# Reading a Nanobody Interface on an AlpA-Family Regulator

The surface covered here is a compact, mixed patch: a helix end that runs into a proline-containing loop, flanked by an aromatic side chain and two acidic ones. It belongs to a transcriptional regulator of the AlpA family from *Bradyrhizobium*, and the sequence shown may be only one domain of it. The binder is a nanobody, which reaches its target mainly through three loops, CDR1 to CDR3.

Target sequence: MTKLSACQFYTSAEVYAKTPFSEVSQWRLEQAGRFPKRITITQRKIVWRKSEIDAWEADPEGWRAPSAEAAA

Starting binder sequence: EVQLQASGGGLVQAGGSLRLSCAASGSTSNILDMAWYRQSPGKERELVAKSRDGITFYADSVKGRFTISNDAAKNTVDLQMNSLKPEDTAVYYCNAWYRTNPSSPYAVSRVWGQGTQVTVSS

The two are predicted to dock like this:
Amino acid sequence: MTKLSACQFYTSAEVYAKTPFSEVSQWRLEQAGRFPKRITITQRKIVWRKSEIDAWEADPEGWRAPSAEAAA
Amino acid sequence: EVQLQASGGGLVQAGGSLRLSCAASGSTSNILDMAWYRQSPGKERELVAKSRDGITFYADSVKGRFTISNDAAKNTVDLQMNSLKPEDTAVYYCNAWYRTNPSSPYAVSRVWGQGTQVTVSS
């Protein structure tokens, strides 16, 4: 585990503050691959990767979720 | 298109107060939210406060000292800064998200106002 792991995530409140979306609209964009997907650590702790959120902020219309093919 | 005009910066002694104001013009019906950010030399721009639909967000470093208020009818957002500290010295930027295409839920963009300098002397 890298020494940056705790510093590499935004909380739910931080993400909501950074975006113009309602919670429902954001969830729909996540499912459509147009907004970074949340990471559920526990049922009550949800985070997003900072690198993905920052990339989305830089290009909201162009951002796309990584495809499964990239893993191969 | 949306344009932002920020005002109210200046020099103040520690413990003092300033009020920043930001007014939007242009296609203001497309505005989704408005916020204040700040940037110190050599650091990344950081969110200070945001208001959308009556819900507010504050950076931990300013909670209890700064108050954001917005008037959606006038498309303005103000930042009341009390109990200022030298650490609050920065260029302050107002920001708005707006919808670029009403047919597309992901078609959003940001616009920045010009910075206004706040300097807090000890």

Residues are counted sequentially along each chain, not by an antibody numbering scheme. Every structure and every verdict on binding below comes from computation, not from an experiment.

On the target, Y16, A17 and K18 lie in the helix, and T19, P20 and F21 in the loop after it. W56 and E57 are helical, with P60 and E61 in a loop nearby. In the starting model, the binder's K50 and R52 hydrogen-bond to the backbone of the first stretch, W97 sits against P20, W56 and P60, and R110 pairs with E57. Each candidate below changes the best design so far, and its substitutions are kept only if it becomes the new best.

## 1. K50S and F57L

Both positions are in CDR2. The binder's K50 hydrogen-bonds to the backbone of target A17 and T19 and also rests on A17, which F57 touches too. What happens when both side chains shrink?

If the binder takes on K50S and F57L, its engagement with the target will likely be impaired. The best design so far stays as it was. Neither new residue is placed with confidence. Serine is probably too short to replace lysine's reach, though the pair was not separated.

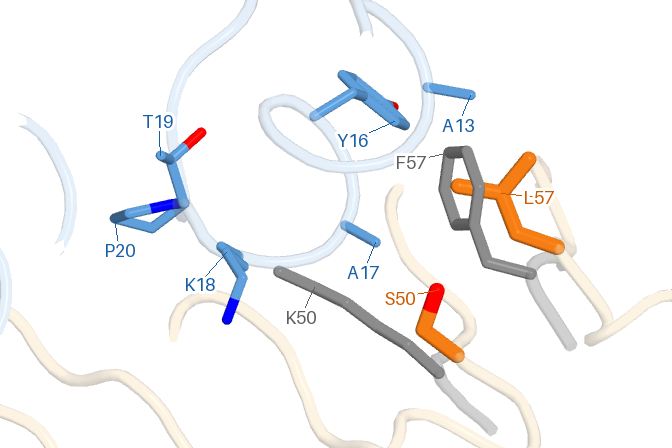
K50S and F57L with target residues A13, Y16, A17, K18, T19 and P20; old side chains are gray, new ones orange and the target's residues blue. Throughout, dashed lines are the polar contacts of just the one model drawn; a bond that most other predictions lack is treated as absent in the text.

## 2. Y106W and R110N

Both substitutions fall in CDR3. Y106 lies against target R34, while R110 forms a salt bridge with target E57. One change enlarges an aromatic ring; the other removes a charge.

Binding with Y106W and R110N is predicted to hold at about the same level, so neither is carried forward. W106 now reaches L29 as well as R34, but N110 has only a marginal contact with E57. The larger ring may offset the lost charge pairing; the combined result cannot confirm it.

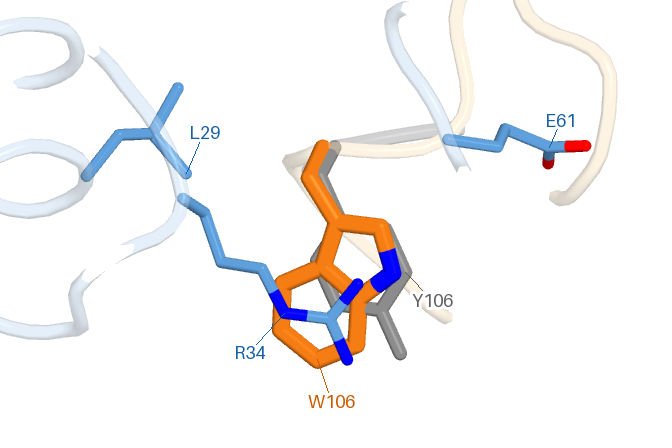
Y106W beside target residues L29, R34 and E61.

## 3. L32D and Y106L

L32, in CDR1, packs against target P20, and Y106 again covers R34. Here a greasy residue becomes acidic and an aromatic one becomes aliphatic.

As far as binding the target goes, L32D with Y106L is predicted to be detrimental, and the best design so far is retained. The model places neither new side chain reliably. A charged aspartate is likely a poor partner for nonpolar P20, but the leucine at 106 may share the blame.

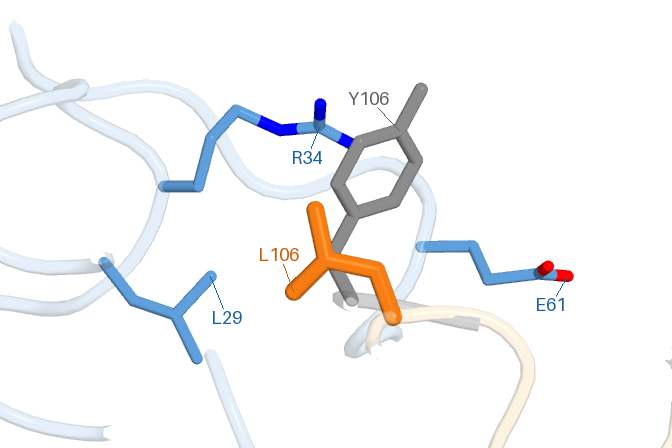
Y106L beside target residues L29, R34 and E61.

## 4. I55P and V108W

I55, in CDR2, makes only a marginal contact with target Y16. V108, in CDR3, packs on P20 and F21. The candidate puts a rigid residue at the first position and a much bulkier one at the second.

By the model's reckoning, the I55P and V108W variant is a weaker binder than the running best, which remains unchanged. Neither residue settles into a trustworthy position. Tryptophan may simply be too large for the space valine fills, although proline's effect cannot be excluded.

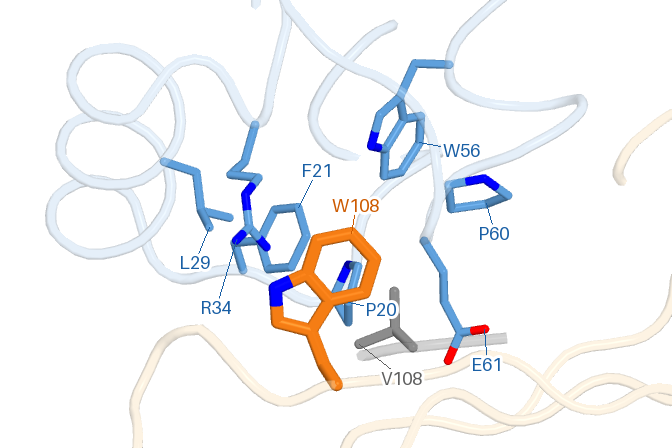
V108W with target residues P20, F21, L29, R34, W56, P60 and E61.

## 5. K50W and F57R

The same CDR2 pair returns with different chemistry. K50 still supplies hydrogen bonds to the backbone of A17 and T19, and F57 still touches A17. Now the positive charge moves from position 50 to position 57.

Model output for K50W and F57R: impaired predicted binding to the target. Neither substitution is kept. Both new side chains lack a confident placement. Tryptophan is large but cannot stand in for lysine's flexible, charged chain, which is a plausible reason for the loss.

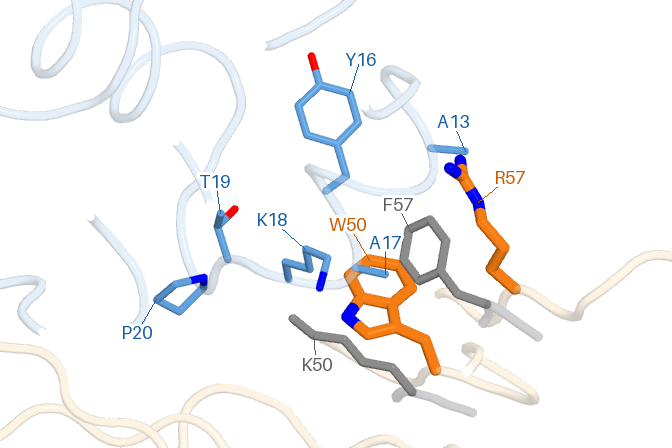
K50W and F57R with target residues A13, Y16, A17, K18, T19 and P20.

## 6. L32T and R52G

L32 packs on target P20 from CDR1. R52, in CDR2, touches P20 too and hydrogen-bonds to the backbone of T19 and F21. Both side chains are cut back, one of them completely.

If the binder takes on L32T and R52G, its predicted engagement with the target will likely be impaired, and the best design so far stands. T32 keeps only a faint contact with P20, and G52 has no lasting one. Glycine has no side chain with which to replace arginine's interactions, a likely contributor.

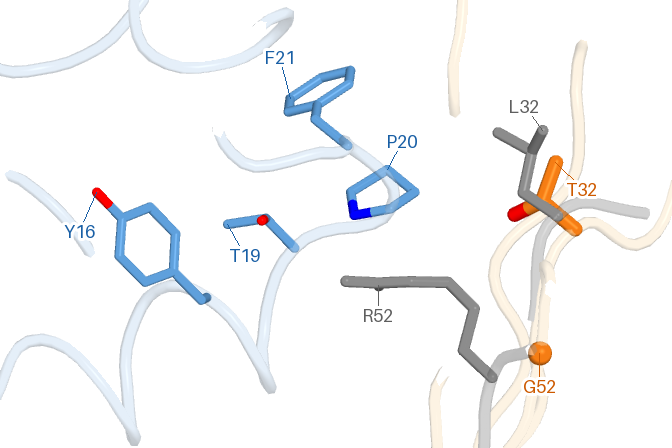
R52G and L32T with target residues Y16, T19, P20 and F21.

## 7. Y106W and S109R

Y106W comes back, this time beside S109R, also in CDR3. Y106 packs on target R34, while S109 has no steady contact with the target. The nearby acidic residue E61 is worth keeping in mind.

Binding with Y106W and S109R is predicted to improve, making this the new best design; both substitutions are carried forward. W106 covers R34 and E61, and R109 forms a salt bridge with E61. Elsewhere, the binder's D33 now packs on P20 and R110 on E57. Opposite charges at R109 and E61 offer a sensible explanation, but the gain belongs to the pair.

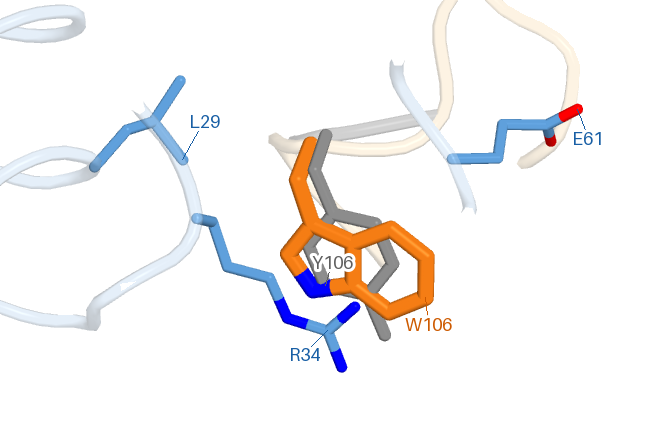
Y106W beside target residues L29, R34 and E61.

## 8. F57E and R110K

F57 packs on target A17 from CDR2. R110, in CDR3, both packs on E57 and forms a salt bridge with it. One substitution introduces a negative charge; the other swaps one positive residue for another.

As far as binding the target goes, F57E with R110K is predicted to be roughly neutral, so the best design so far does not change. E57 on the binder loses steady contact, while K110 keeps both interactions with the target's own E57. R52 gains a hydrogen bond to the backbone of T19, but L47 leaves A17 and W106 leaves E61. The preserved charge pairing is consistent with the small effect.

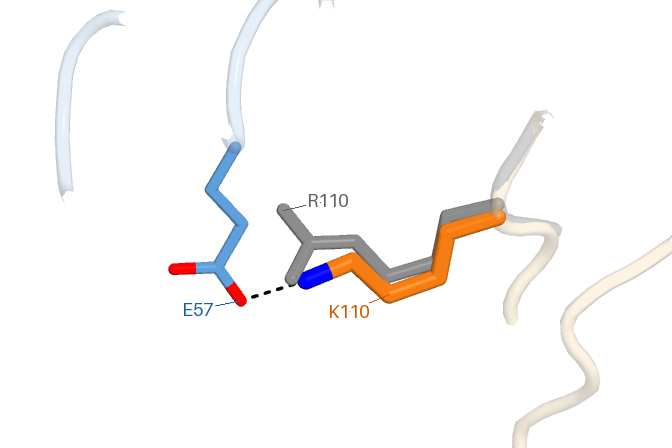
R110K beside target residue E57.

## 9. I55L and T100S

I55 now packs on target Y16 from CDR2, and T100 hydrogen-bonds to E61 from CDR3. Both replacements closely resemble what they replace.

By the model's reckoning, the I55L and T100S variant is about as good a binder as the running best, and it is not adopted. L55 has no steady contact, but S100 retains the hydrogen bond to E61. R52 gains one to the backbone of T19, and R109 packs on E61 as W106 moves off it. Serine keeps threonine's hydroxyl, which probably helps explain the tolerance.

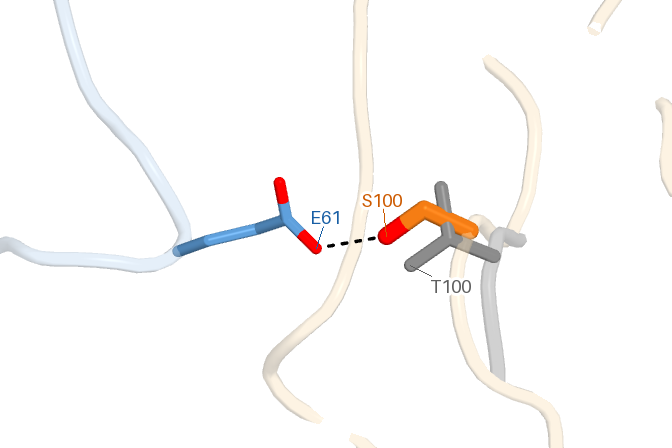
T100S beside target residue E61.

## 10. L32Y and A107V

L32 still packs on target P20. A107, in CDR3, has only a slight contact with E61. Both substitutions add bulk.

Model output for L32Y and A107V: severely impaired predicted binding to the target. The best design so far is kept. Neither side chain has a dependable placement. Crowding is a reasonable suspicion, but the model does not show which substitution matters more.

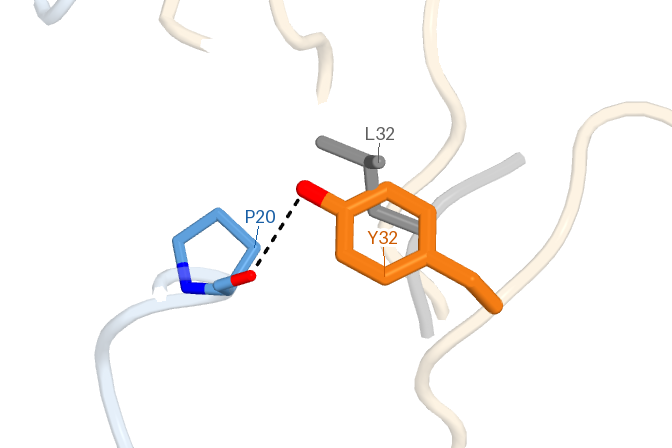
L32Y beside target residue P20.

## 11. D33T and R110K

D33, in CDR1, packs on target P20. R110 pairs with E57, and R110K is tried again with a new partner.

If the binder takes on D33T and R110K, its engagement with the target will likely be enhanced. This is the new best design, and both substitutions join Y106W and S109R. T33 stays on P20, and K110 keeps its packing and salt bridge with E57. R52 loses its contact with P20 and its hydrogen bond to the backbone of F21, so the contacts alone do not explain the gain. Removing a negative charge beside nonpolar P20 may help.

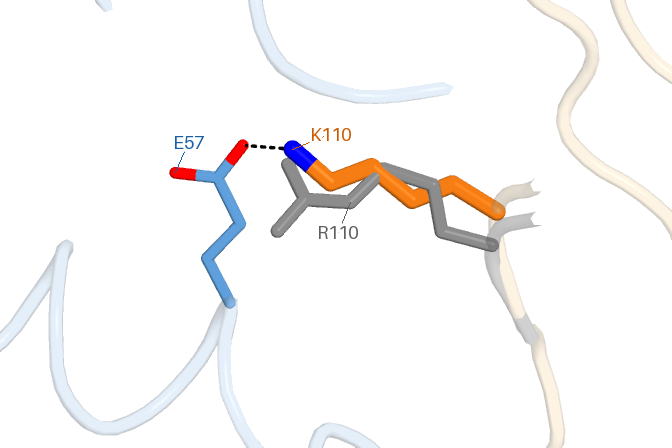
R110K beside target residue E57.

## 12. D53G and F57T

Both positions are in CDR2, and in the current best design neither D53 nor F57 holds a steady contact with the target. Can residues that touch nothing still matter?

Binding with D53G and F57T is predicted to improve, so both are carried forward in a new best design. G53 and T57 also make no steady contact, while L47 no longer packs on A17 and W106 no longer packs on L29. Nothing in these contacts accounts for the improvement.

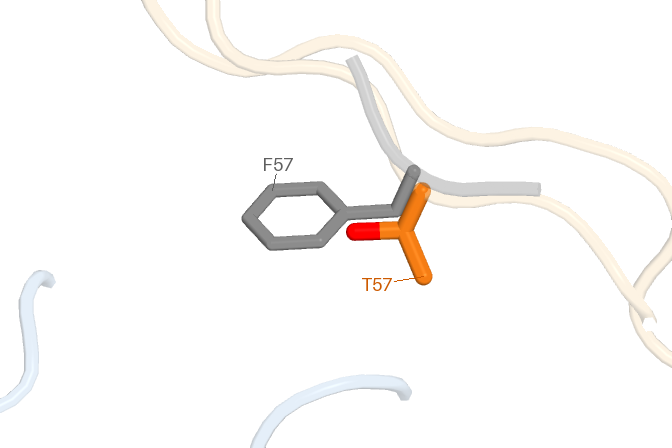
F57T, with no target residue close enough to be drawn.

## 13. K50R and V108P

K50 now hydrogen-bonds to the backbone of target Y16, A17 and T19. V108 packs on P20, F21 and P60. The first substitution keeps a positive charge; the second brings in a rigid residue.

As far as binding the target goes, K50R with V108P is predicted to be strongly detrimental, and the best design so far remains. Neither residue is confidently placed. Since arginine preserves the charge, charge loss cannot be the cause; proline's rigidity is one possibility.

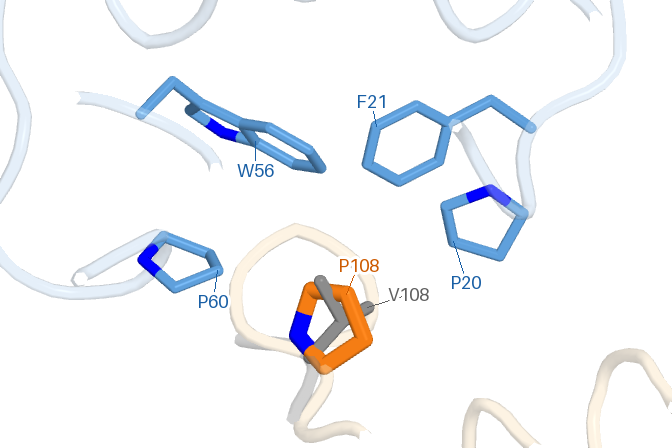
V108P with target residues P20, F21, W56 and P60.

## 14. R52L and W97V

R52 packs on target F21 and S22. W97, in CDR3, packs on P20, W56 and P60 and hydrogen-bonds to the backbone of K18. Both replacements are smaller and nonpolar.

By the model's reckoning, the R52L and W97V variant is a far weaker binder than the running best, which is retained. Neither new side chain has a reliable position. Valine lacks tryptophan's broad aromatic surface and its hydrogen-bonding ability, a likely part of the loss.

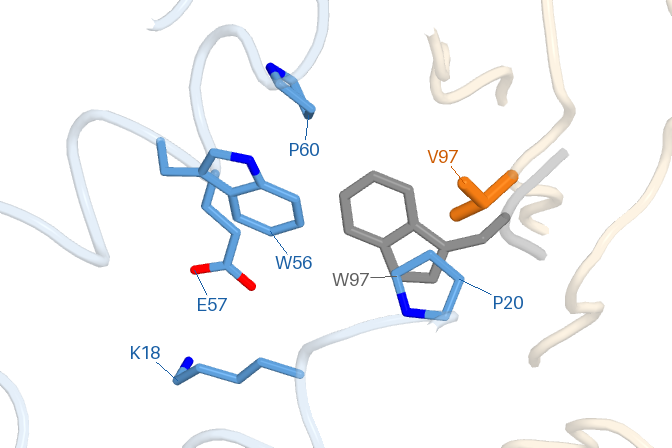
W97V with target residues K18, P20, W56, E57 and P60.

## 15. W97F and R109T

This candidate keeps an aromatic ring at 97, where W97 contacts P20, W56, P60 and the backbone of K18. It also replaces R109, the salt-bridge partner of target E61.

Model output for W97F and R109T: impaired predicted binding to the target. Neither is adopted. F97 still packs on P20 and W56, and adds T19, but loses P60 and the hydrogen bond to K18. T109 has no steady contact, and V108 leaves P60. Threonine cannot supply arginine's charge, which fits the lost salt bridge, though both changes may contribute.

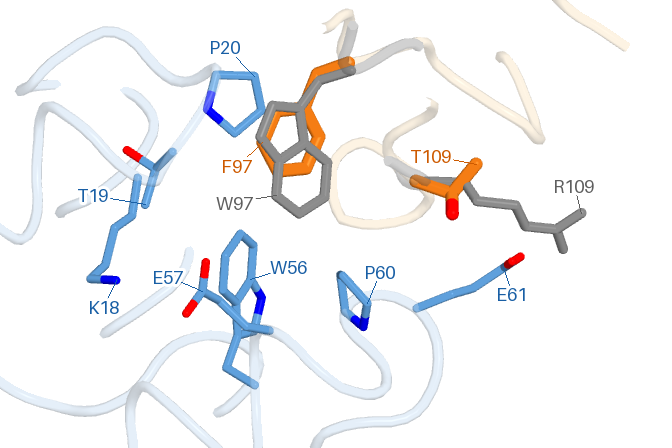
W97F and R109T with target residues K18, T19, P20, W56, E57, P60 and E61.

## 16. K50G and A107L

K50 hydrogen-bonds to the backbone of Y16, A17 and T19, while A107 packs on E61. One side chain disappears and the other grows.

If the binder takes on K50G and A107L, its engagement with the target will likely be badly impaired, so the best design so far stays. G50 makes no steady contact, but L107 still packs on E61. R52 gains a hydrogen bond to the backbone of F21 but leaves S22; W106 gains L29, V108 gains W56, and P105 loses L29. Losing lysine's side chain is the likeliest visible reason.

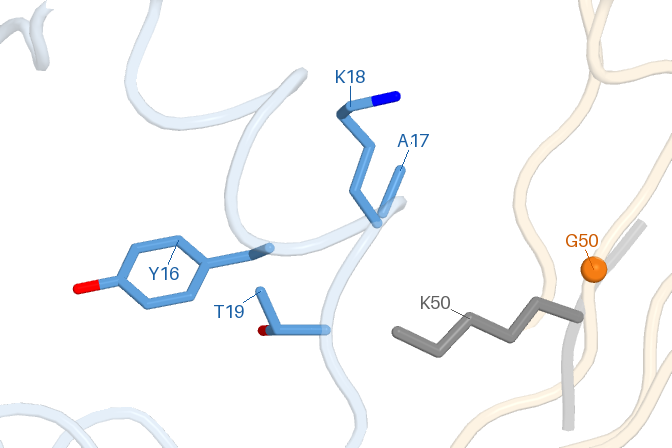
K50G with target residues Y16, A17, K18 and T19.

## 17. R52H and P105R

R52 packs on target F21 and S22, and P105, in CDR3, packs on L29. Histidine is shorter than arginine, while the new arginine at 105 brings charge to a nonpolar contact.

Binding with R52H and P105R is predicted to worsen greatly, and neither substitution is kept. H52 only grazes P20, F21 and S22; R105 does the same to F21, R28 and L29. A107 also loses E61. Placing a positive charge near the target's R28 may be unfavorable.

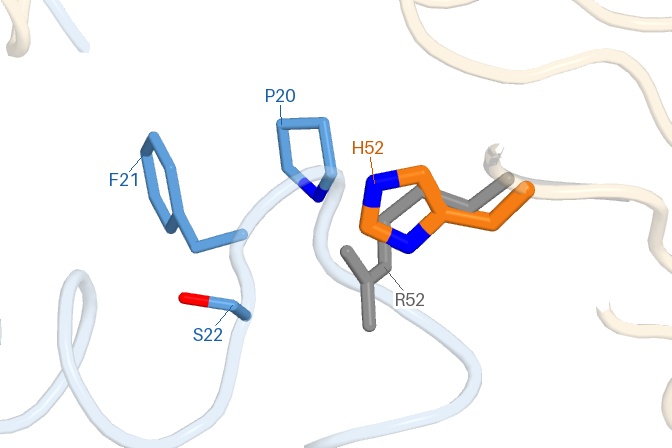
R52H with target residues P20, F21 and S22.

## 18. R52Q and T100N

R52 still packs on F21 and S22, and T100 both packs on and hydrogen-bonds to E61. Both replacements are polar and uncharged.

As far as binding the target goes, R52Q with T100N is predicted to be detrimental, leaving the best design so far in place. Q52 packs on P20 and hydrogen-bonds to the backbone of P20 and F21, while N100 keeps both contacts with E61. These contacts do not explain the decline.

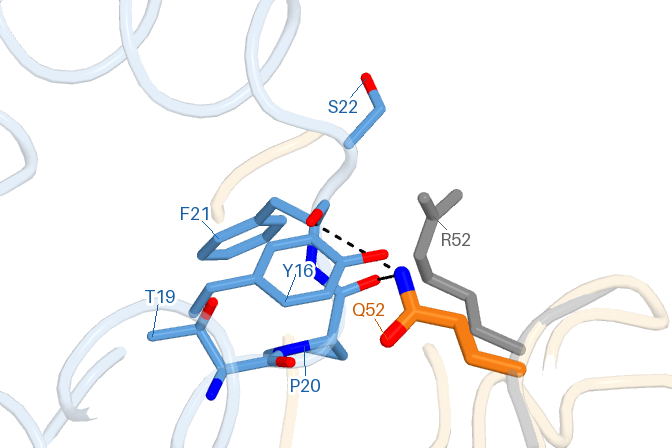
R52Q with target residues Y16, T19, P20, F21 and S22.

## The best design overall

The best design is the one reached with D53G and F57T. Relative to the start it carries D33T, D53G, F57T, Y106W, S109R and R110K, and it is predicted to bind far more strongly. Its modelled interface earns only moderate confidence.

Final binder sequence: EVQLQASGGGLVQAGGSLRLSCAASGSTSNILTMAWYRQSPGKERELVAKSRGGITTYADSVKGRFTISNDAAKNTVDLQMNSLKPEDTAVYYCNAWYRTNPSSPWAVRKVWGQGTQVTVSS

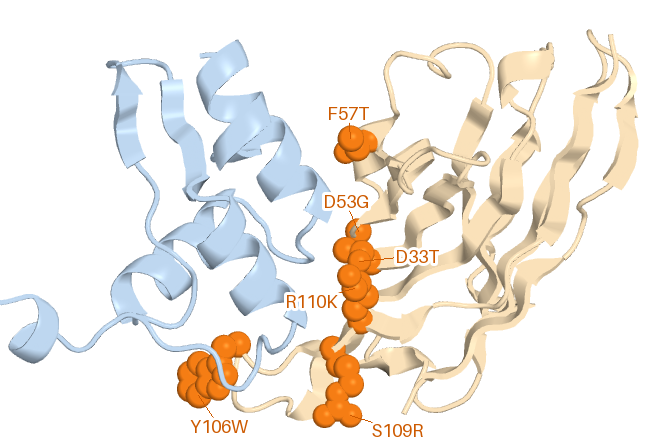
The whole final complex, with the target pale blue, the binder pale orange and the side chains that differ from the start as orange spheres.

## What this target wants from a binder

The predictions favor a long, positively charged lysine at 50, reaching the backbone of Y16, A17 and T19. Serine, tryptophan, arginine and glycine all accompany losses there, so charge alone does not seem to be enough. They also favor arginine at 52, although each of its replacements was tested alongside another change, and glutamine lost ground despite making good contacts.

Against P20, W56 and P60, tryptophan at 97 looks best; phenylalanine and valine both come with losses. Leucine at 32 and valine at 108 suit the nonpolar surface around P20, and replacements there, whether polar, bulky or rigid, fare poorly in combination.

The acidic residues favor positive partners: R109 for E61, and lysine or arginine at 110 for E57. Threonine at 100 tolerates serine, which keeps the hydrogen bond to E61. Tryptophan at 106 can cover R34, but its benefit was never isolated.

Position 57 seems flexible, and its threonine arrived with D53G in a gain that contacts cannot explain. The cautious course is to keep the anchors at 50, 52 and 97, avoid crowding or stiffening the loops around P20, and test paired substitutions singly before crediting either one.